Interviewer: The target is the Bacteroidales energy transducer TonB: MPALMKWLSTNLKYPEEAAKNDVQGRVVVKFIVDKDGSVRDATVVKGVDKELDKEAIRLVMSMPKWVPAKVNEQVVASYFNLPVTFKITAPENESTTTKQ

The starting nanobody, numbered sequentially like the target, is: QVQLVESGGGSVQPGGSLRLSCVVSGYSVSEAFPGWFRQVPGKGLEWVSGILDGYGYTYYADSVKGRFTISQDNAKNTVYLQMNSLKPEDTAMYYCAAVGYDEDRDVMENYWGKGTQVTVSS

Here is the predicted structure of the unmutated complex.
Amino acid sequence: MPALMKWLSTNLKYPEEAAKNDVQGRVVVKFIVDKDGSVRDATVVKGVDKELDKEAIRLVMSMPKWVPAKVNEQVVASYFNLPVTFKITAPENESTTTKQ
Amino acid sequence: QVQLVESGGGSVQPGGSLRLSCVVSGYSVSEAFPGWFRQVPGKGLEWVSGILDGYGYTYYADSVKGRFTISQDNAKNTVYLQMNSLKPEDTAMYYCAAVGYDEDRDVMENYWGKGTQVTVSS
Repeated sequence: MPALMKWLSTNLKYPEEAAKNDVQGRVVVKFIVDKDGSVRDATVVKGVDKELDKEAIRLVMSMPKWVPAKVNEQVVASYFNLPVTFKITAPENESTTTKQ
Repeated sequence: QVQLVESGGGSVQPGGSLRLSCVVSGYSVSEAFPGWFRQVPGKGLEWVSGILDGYGYTYYADSVKGRFTISQDNAKNTVYLQMNSLKPEDTAMYYCAAVGYDEDRDVMENYWGKGTQVTVSS
């Protein structure tokens, strides 16, 4: 698993009410990486649910510092669209295997 | 000394097709979050497409969905953008970018190419 995907899955905090109601999906978050490597202006451009959208923004805003982008040897601000996946896995300890 | 080098741009008539390539060196695309961006002169960067986690999950801006296809070849460390049914509004400088996470330094890394021009006109 790529390190970025591992970071996302490890730091995602599934909202309790959304998990209780089996609310799943992918939230697409747009954000800016500024010239100093800071993340700002995180907004949902494709939402799923109020609680999932809120957590996706929190997750993006909690990312570690970025090494700023360079274009033609110049540090530039850049923006990204990042899909954040919310998926509820089958209950463990019944018939669920974590392999696969 | 990560480098991304785009190629495959050019001029084409509306309805035509182009295939962009982005060769990555100094970093593995299988460990990155590659994507394509574009910029019309005098305007900001617009995100076009990305590929998540090397498992082949692809996602697209609404303006290109159904017409563009992103892919990657890990053995060649290369990212592609197949652009079909091109329109004059697709005219832009296209940039390849990749995002990685360095666990040891706890930082996100953001790598960009120099761009390749795509021009769609009669």

Designer: Every structure and binding outcome here is predicted from modelled complexes, not measured.

Interviewer: Would S30D/Y57M hurt the binder's grip on the target?

Designer: No, predicted binding holds about steady, and the starting design remains the reference. In the binder's CDR1, Asp30 only grazes the target's Pro2, as serine does. In CDR2, Met57 keeps tyrosine's contact with target Arg26 but loses Pro83. Binder Tyr59 also loses its hydrogen bond to the target's Asn81 backbone, at no evident net cost.

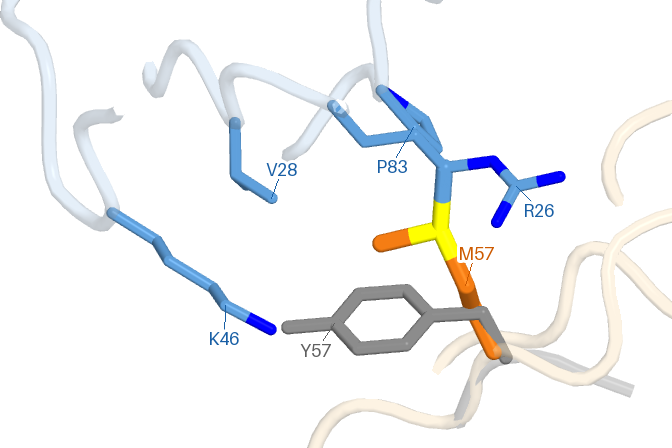
Y57M near target Arg26 and Pro83, with the old side chain gray, the new one orange and target residues blue. Dashes in these pictures mark polar contacts in a single prediction; a bond that most other predictions lack is treated as absent in the text.

Interviewer: Is binding stronger or weaker with M108I?

Designer: Stronger, the prediction says, so this becomes the reference. In CDR3, Ile108 keeps methionine's contacts with target Leu4, Met63, Pro64 and Trp66, and its backbone hydrogen bonds to Lys65 and Val67. The target's Trp7 contact goes, as does binder Glu103's salt bridge to Lys6. Lost contacts don't explain a gain, but a stiffer, β-branched side chain may steady the backbone pairing.

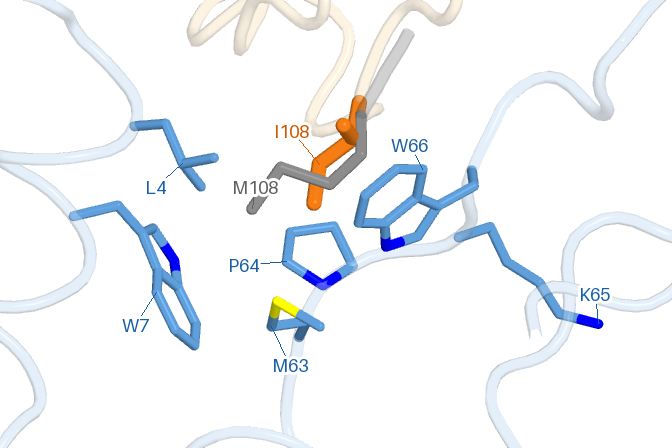
M108I among target Leu4, Trp7, Met63, Pro64 and Trp66.

Interviewer: How does Y101F change affinity?

Designer: It lowers predicted affinity sharply, so tyrosine stays. Either ring in this CDR3 position lies against target Ala3, Leu4, Trp7 and Pro64. Binder Asp106 loses target Pro64, while binder Asp53 gains Met5. The hydroxyl seems to matter, though the contacts don't show why.

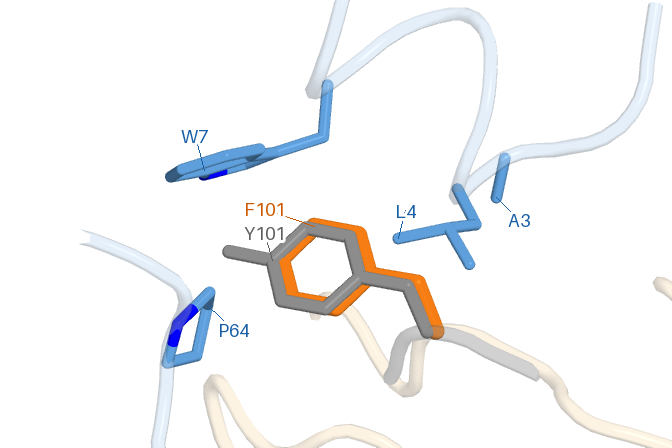
Y101F beside target Ala3, Leu4, Trp7 and Pro64.

Interviewer: Is complex formation favoured or disfavoured by I108T?

Designer: Strongly disfavoured in the model, and the reference stands. The threonine variant has no reliable placement, so its contacts can't be read. Threonine is β-branched too, but smaller and polar, which presumably suits this hydrophobic patch of the target poorly.

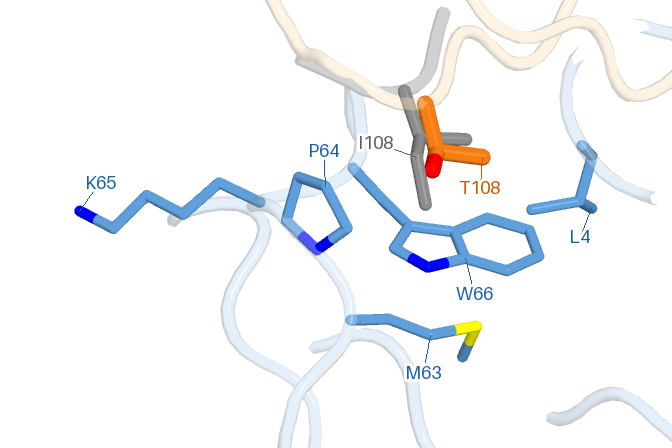
I108T with target Leu4, Met63, Pro64 and Trp66.

Interviewer: Is I108L deleterious to binding?

Designer: Yes, it is predicted to be severely so, and isoleucine stays. Leucine keeps the same partners and backbone bonds. Elsewhere, binder Tyr101 loses target Leu4 and binder Asn110 loses Trp66, despite new contacts with the target's Val67 and Val71. Hydrophobicity alone seems insufficient, and leucine's different branching may unsettle its neighbours.

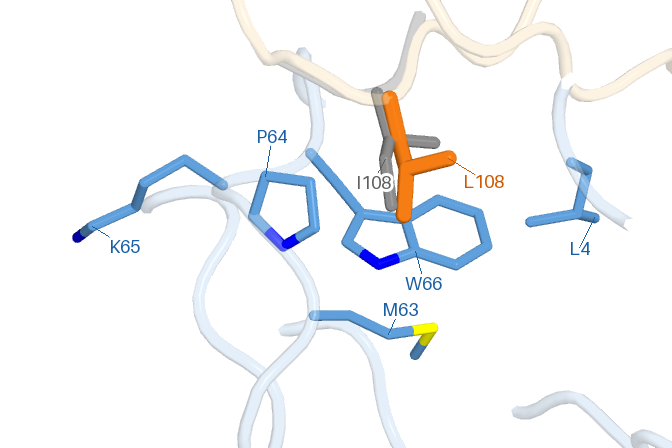
I108L against target Leu4, Met63, Pro64 and Trp66.

Interviewer: Would Y55L/Y59F hurt the grip?

Designer: Yes, modelled binding weakens, and neither mutation is kept. In CDR2, Leu55 gives up tyrosine's contacts with target Met1 and Met5. Phe59 still touches target Pro83 but, lacking a hydroxyl, loses the hydrogen bond to Asn81, along with the packing there. Binder Phe33 also loses target Leu4. Either mutation could be responsible.

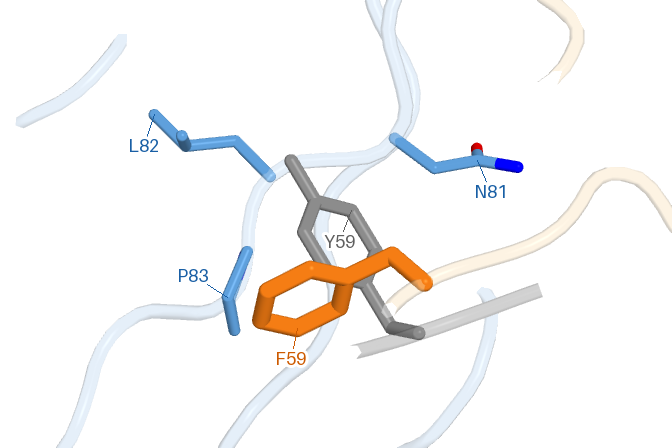
Y59F beside target Asn81, Leu82 and Pro83.

Interviewer: Stronger or weaker with N110T?

Designer: Stronger in the model, making it the new reference. In CDR3, Thr110 retains asparagine's contact with target Trp66 and adds a hydrogen bond to the Val67 backbone, plausibly reinforcing the pairing made by binder Ile108. Binder Phe33 and Trp112 also gain contacts with target Pro83 and Phe80, respectively.

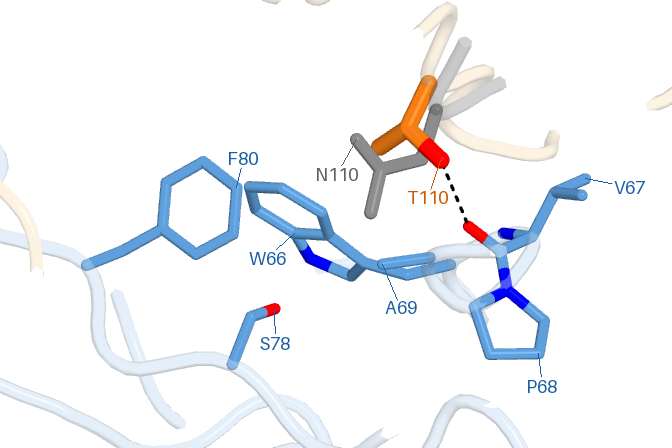
N110T near target Trp66, Val67 and Phe80.

Interviewer: What does L52I/Y55V do to affinity?

Designer: It raises predicted affinity, and both mutations join the reference. In CDR2, Ile52 touches target Met5 and Pro83, just as leucine does. Val55 gives up Met1 and Met5 and only brushes target Arg26. Tyrosine's contacts there look dispensable, but the contacts neither explain the gain nor show which mutation supplies it.

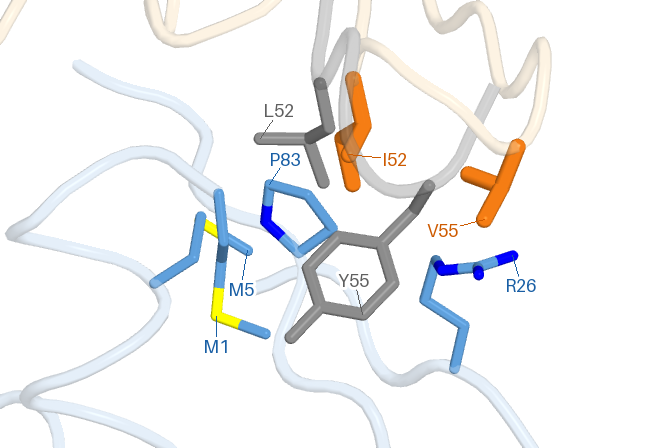
L52I/Y55V with target Met1, Met5, Arg26 and Pro83.

Interviewer: Does F33Y favour or disfavour the complex?

Designer: The prediction disfavours it, so phenylalanine stays. In CDR1, Phe33 touches target Pro2, Leu4, Met5 and Leu82. Tyrosine trades the first two for Pro83, and binder Tyr59 loses its hold on target Asn81. A hydroxyl may be awkward in these nonpolar surroundings.

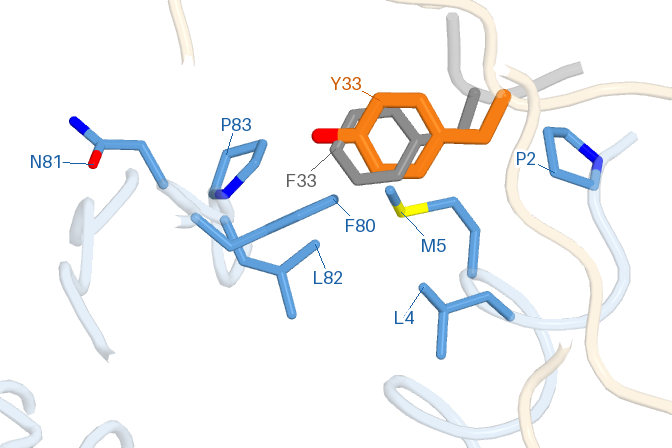
F33Y among target Pro2, Leu4, Met5, Leu82 and Pro83.

Interviewer: Is D106G deleterious?

Designer: Yes, computed binding falls, and the reference is unchanged. In CDR3, Asp106 rests on target Pro64, whereas glycine hardly reaches Pro64 or Lys65. Removing the side chain may also loosen the loop.

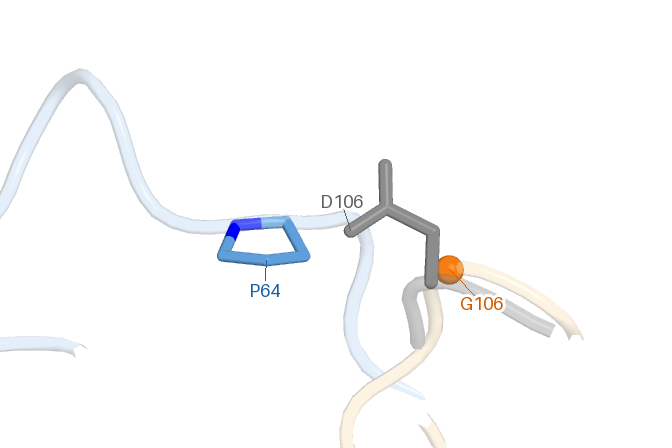
D106G beside target Pro64.

Interviewer: Would Y57F/I108M hurt the grip?

Designer: Yes, predicted binding weakens greatly, so both are dropped. Phe57 keeps target Arg26 and Pro83, and Met108 regains Trp7. However, binder Trp47 loses its backbone bond to target Tyr79, and binder Asp106 loses Pro64. The earlier M108I trial suggests methionine contributes, but Phe57 may share the blame.

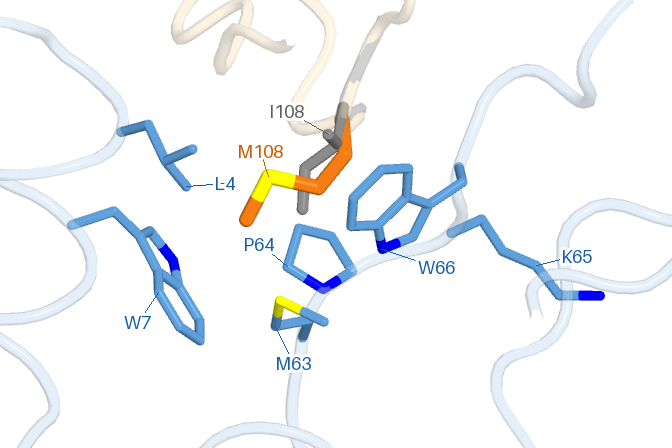
I108M among target Leu4, Trp7, Met63, Pro64 and Trp66.

Interviewer: Stronger or weaker with Y57R/D106Q?

Designer: Much weaker, by prediction, and the reference stands. Arg57 loses target Pro83 and puts a positive charge beside target Arg26, which probably repels it. Gln106 only skims target Pro64 and Lys65, and binder Tyr59 loses target Asn81. The two mutations' effects can't be separated.

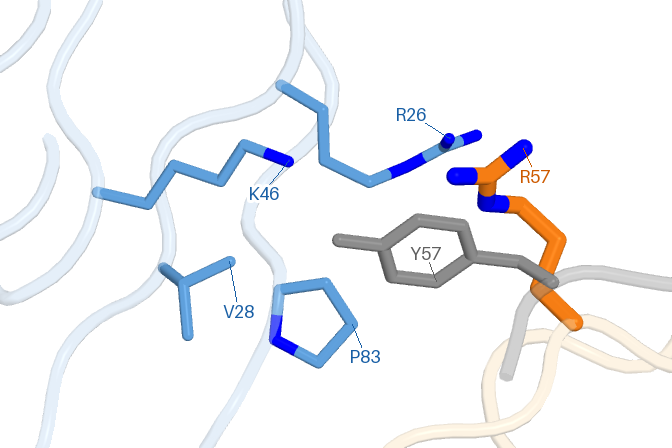
Y57R near target Arg26, Lys46 and Pro83.

Interviewer: How does A32Y/Y59V change affinity?

Designer: Expected affinity drops, so neither is kept. In CDR1, alanine grazes target Pro2, while Tyr32 finds no lasting partner. Val59 keeps target Val28 but loses Pro83 and Asn81, including the hydrogen bond. Valine is probably too short, although this trial doesn't isolate it.

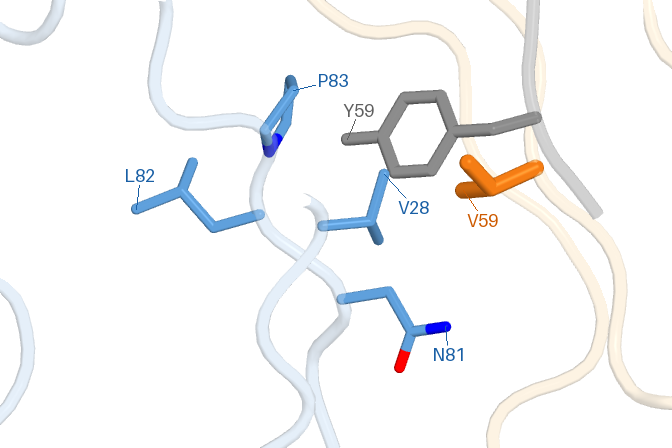
Y59V with target Val28, Asn81 and Pro83.

Interviewer: Is complex formation favoured or disfavoured by F33I?

Designer: Neither, as it is predicted to be about the same, and the reference keeps phenylalanine. Ile33 holds target Pro2, Leu4 and Met5 but loses Leu82. Framework Leu45 of the binder also loses target Val76, Ser78 and a backbone bond to Tyr79. Position 33 seems to need nonpolar character more than a ring.

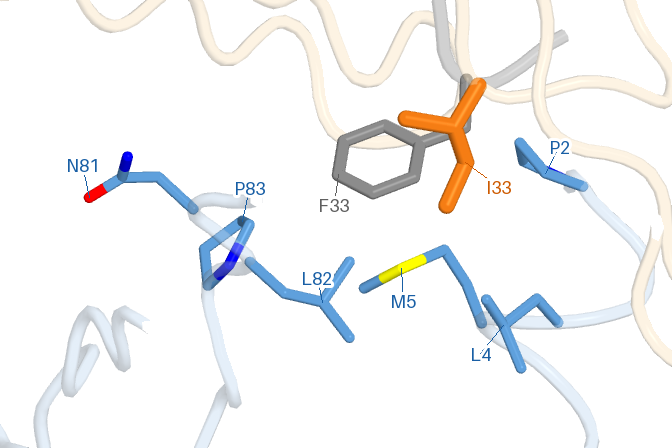
F33I among target Pro2, Leu4, Met5 and Leu82.

Interviewer: Is Y57F/I108R deleterious?

Designer: Yes, severely in the model, and both are discarded. The complex is too uncertain to assign contacts to either residue. A long, charged arginine probably fits badly where isoleucine meets target Leu4, Met63 and Trp66, though Phe57 could contribute.

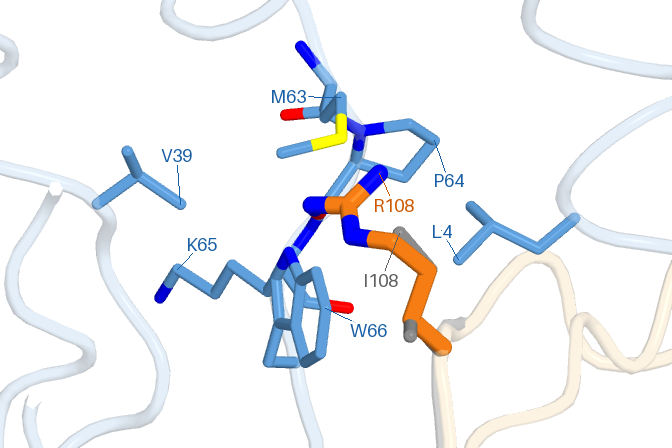
I108R with target Leu4, Met63, Pro64 and Trp66.

Interviewer: Would G100D/E109Q hurt the grip?

Designer: No, predicted binding improves, and this becomes the reference. In CDR3, Asp100 just brushes target Ala3, where glycine has no stable contact. Gln109 touches target Val67, as glutamate does, and binder Ile108 loses Leu4 and Met63. These contacts don't explain the gain. Replacing glycine might stiffen the loop, or moving the charge might help.

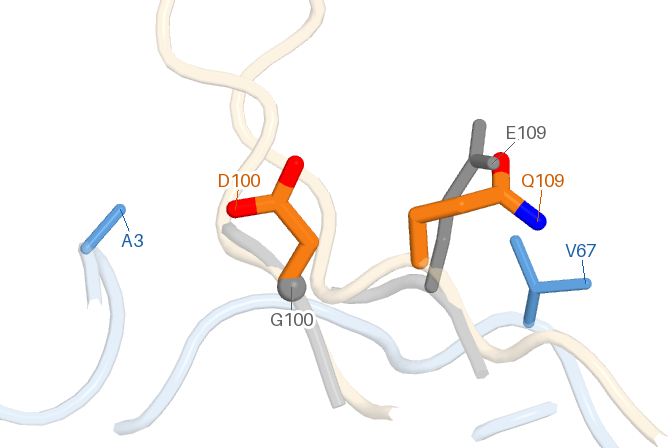
G100D/E109Q near target Ala3 and Val67.

Interviewer: Which design comes out best?

Designer: The one carrying L52I/Y55V/G100D/M108I/E109Q/N110T, which has a confidently modelled interface and is predicted to bind far better than the start: QVQLVESGGGSVQPGGSLRLSCVVSGYSVSEAFPGWFRQVPGKGLEWVSGIIDGVGYTYYADSVKGRFTISQDNAKNTVYLQMNSLKPEDTAMYYCAAVDYDEDRDVIQTYWGKGTQVTVSS

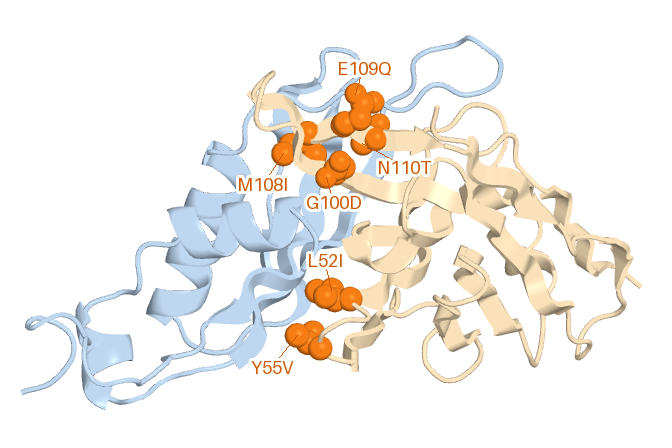
The whole final complex, with the target pale blue, the binder pale orange and the changed side chains as orange spheres.

Interviewer: What does this target want from a binder?

Designer: The predictions favour pairing with its exposed backbone. Binder Ile108 and Thr110 hydrogen-bond to the target's Lys65–Val67 stretch while packing against Trp66. Framework Leu45 and Trp47 pair with target Ala77 and Tyr79, and binder Phe37, Val99 and Trp112 cover target Phe80.

On the binder, they favour isoleucine at 108, threonine at 110, tyrosine at 101, aspartate at 106 and a nonpolar residue at 33. Tyrosine at 59 also looks preferable, reaching the target's Asn81 backbone. Ile52 with Val55, and Asp100 with Gln109, are supported only as pairs.

They argue against leucine, polar or charged residues at 108, phenylalanine at 101, tyrosine at 33, glycine at 106 and, less certainly, a positive charge facing target Arg26. Keeping the same contacts is no guarantee, since even conservative swaps can greatly weaken predicted binding.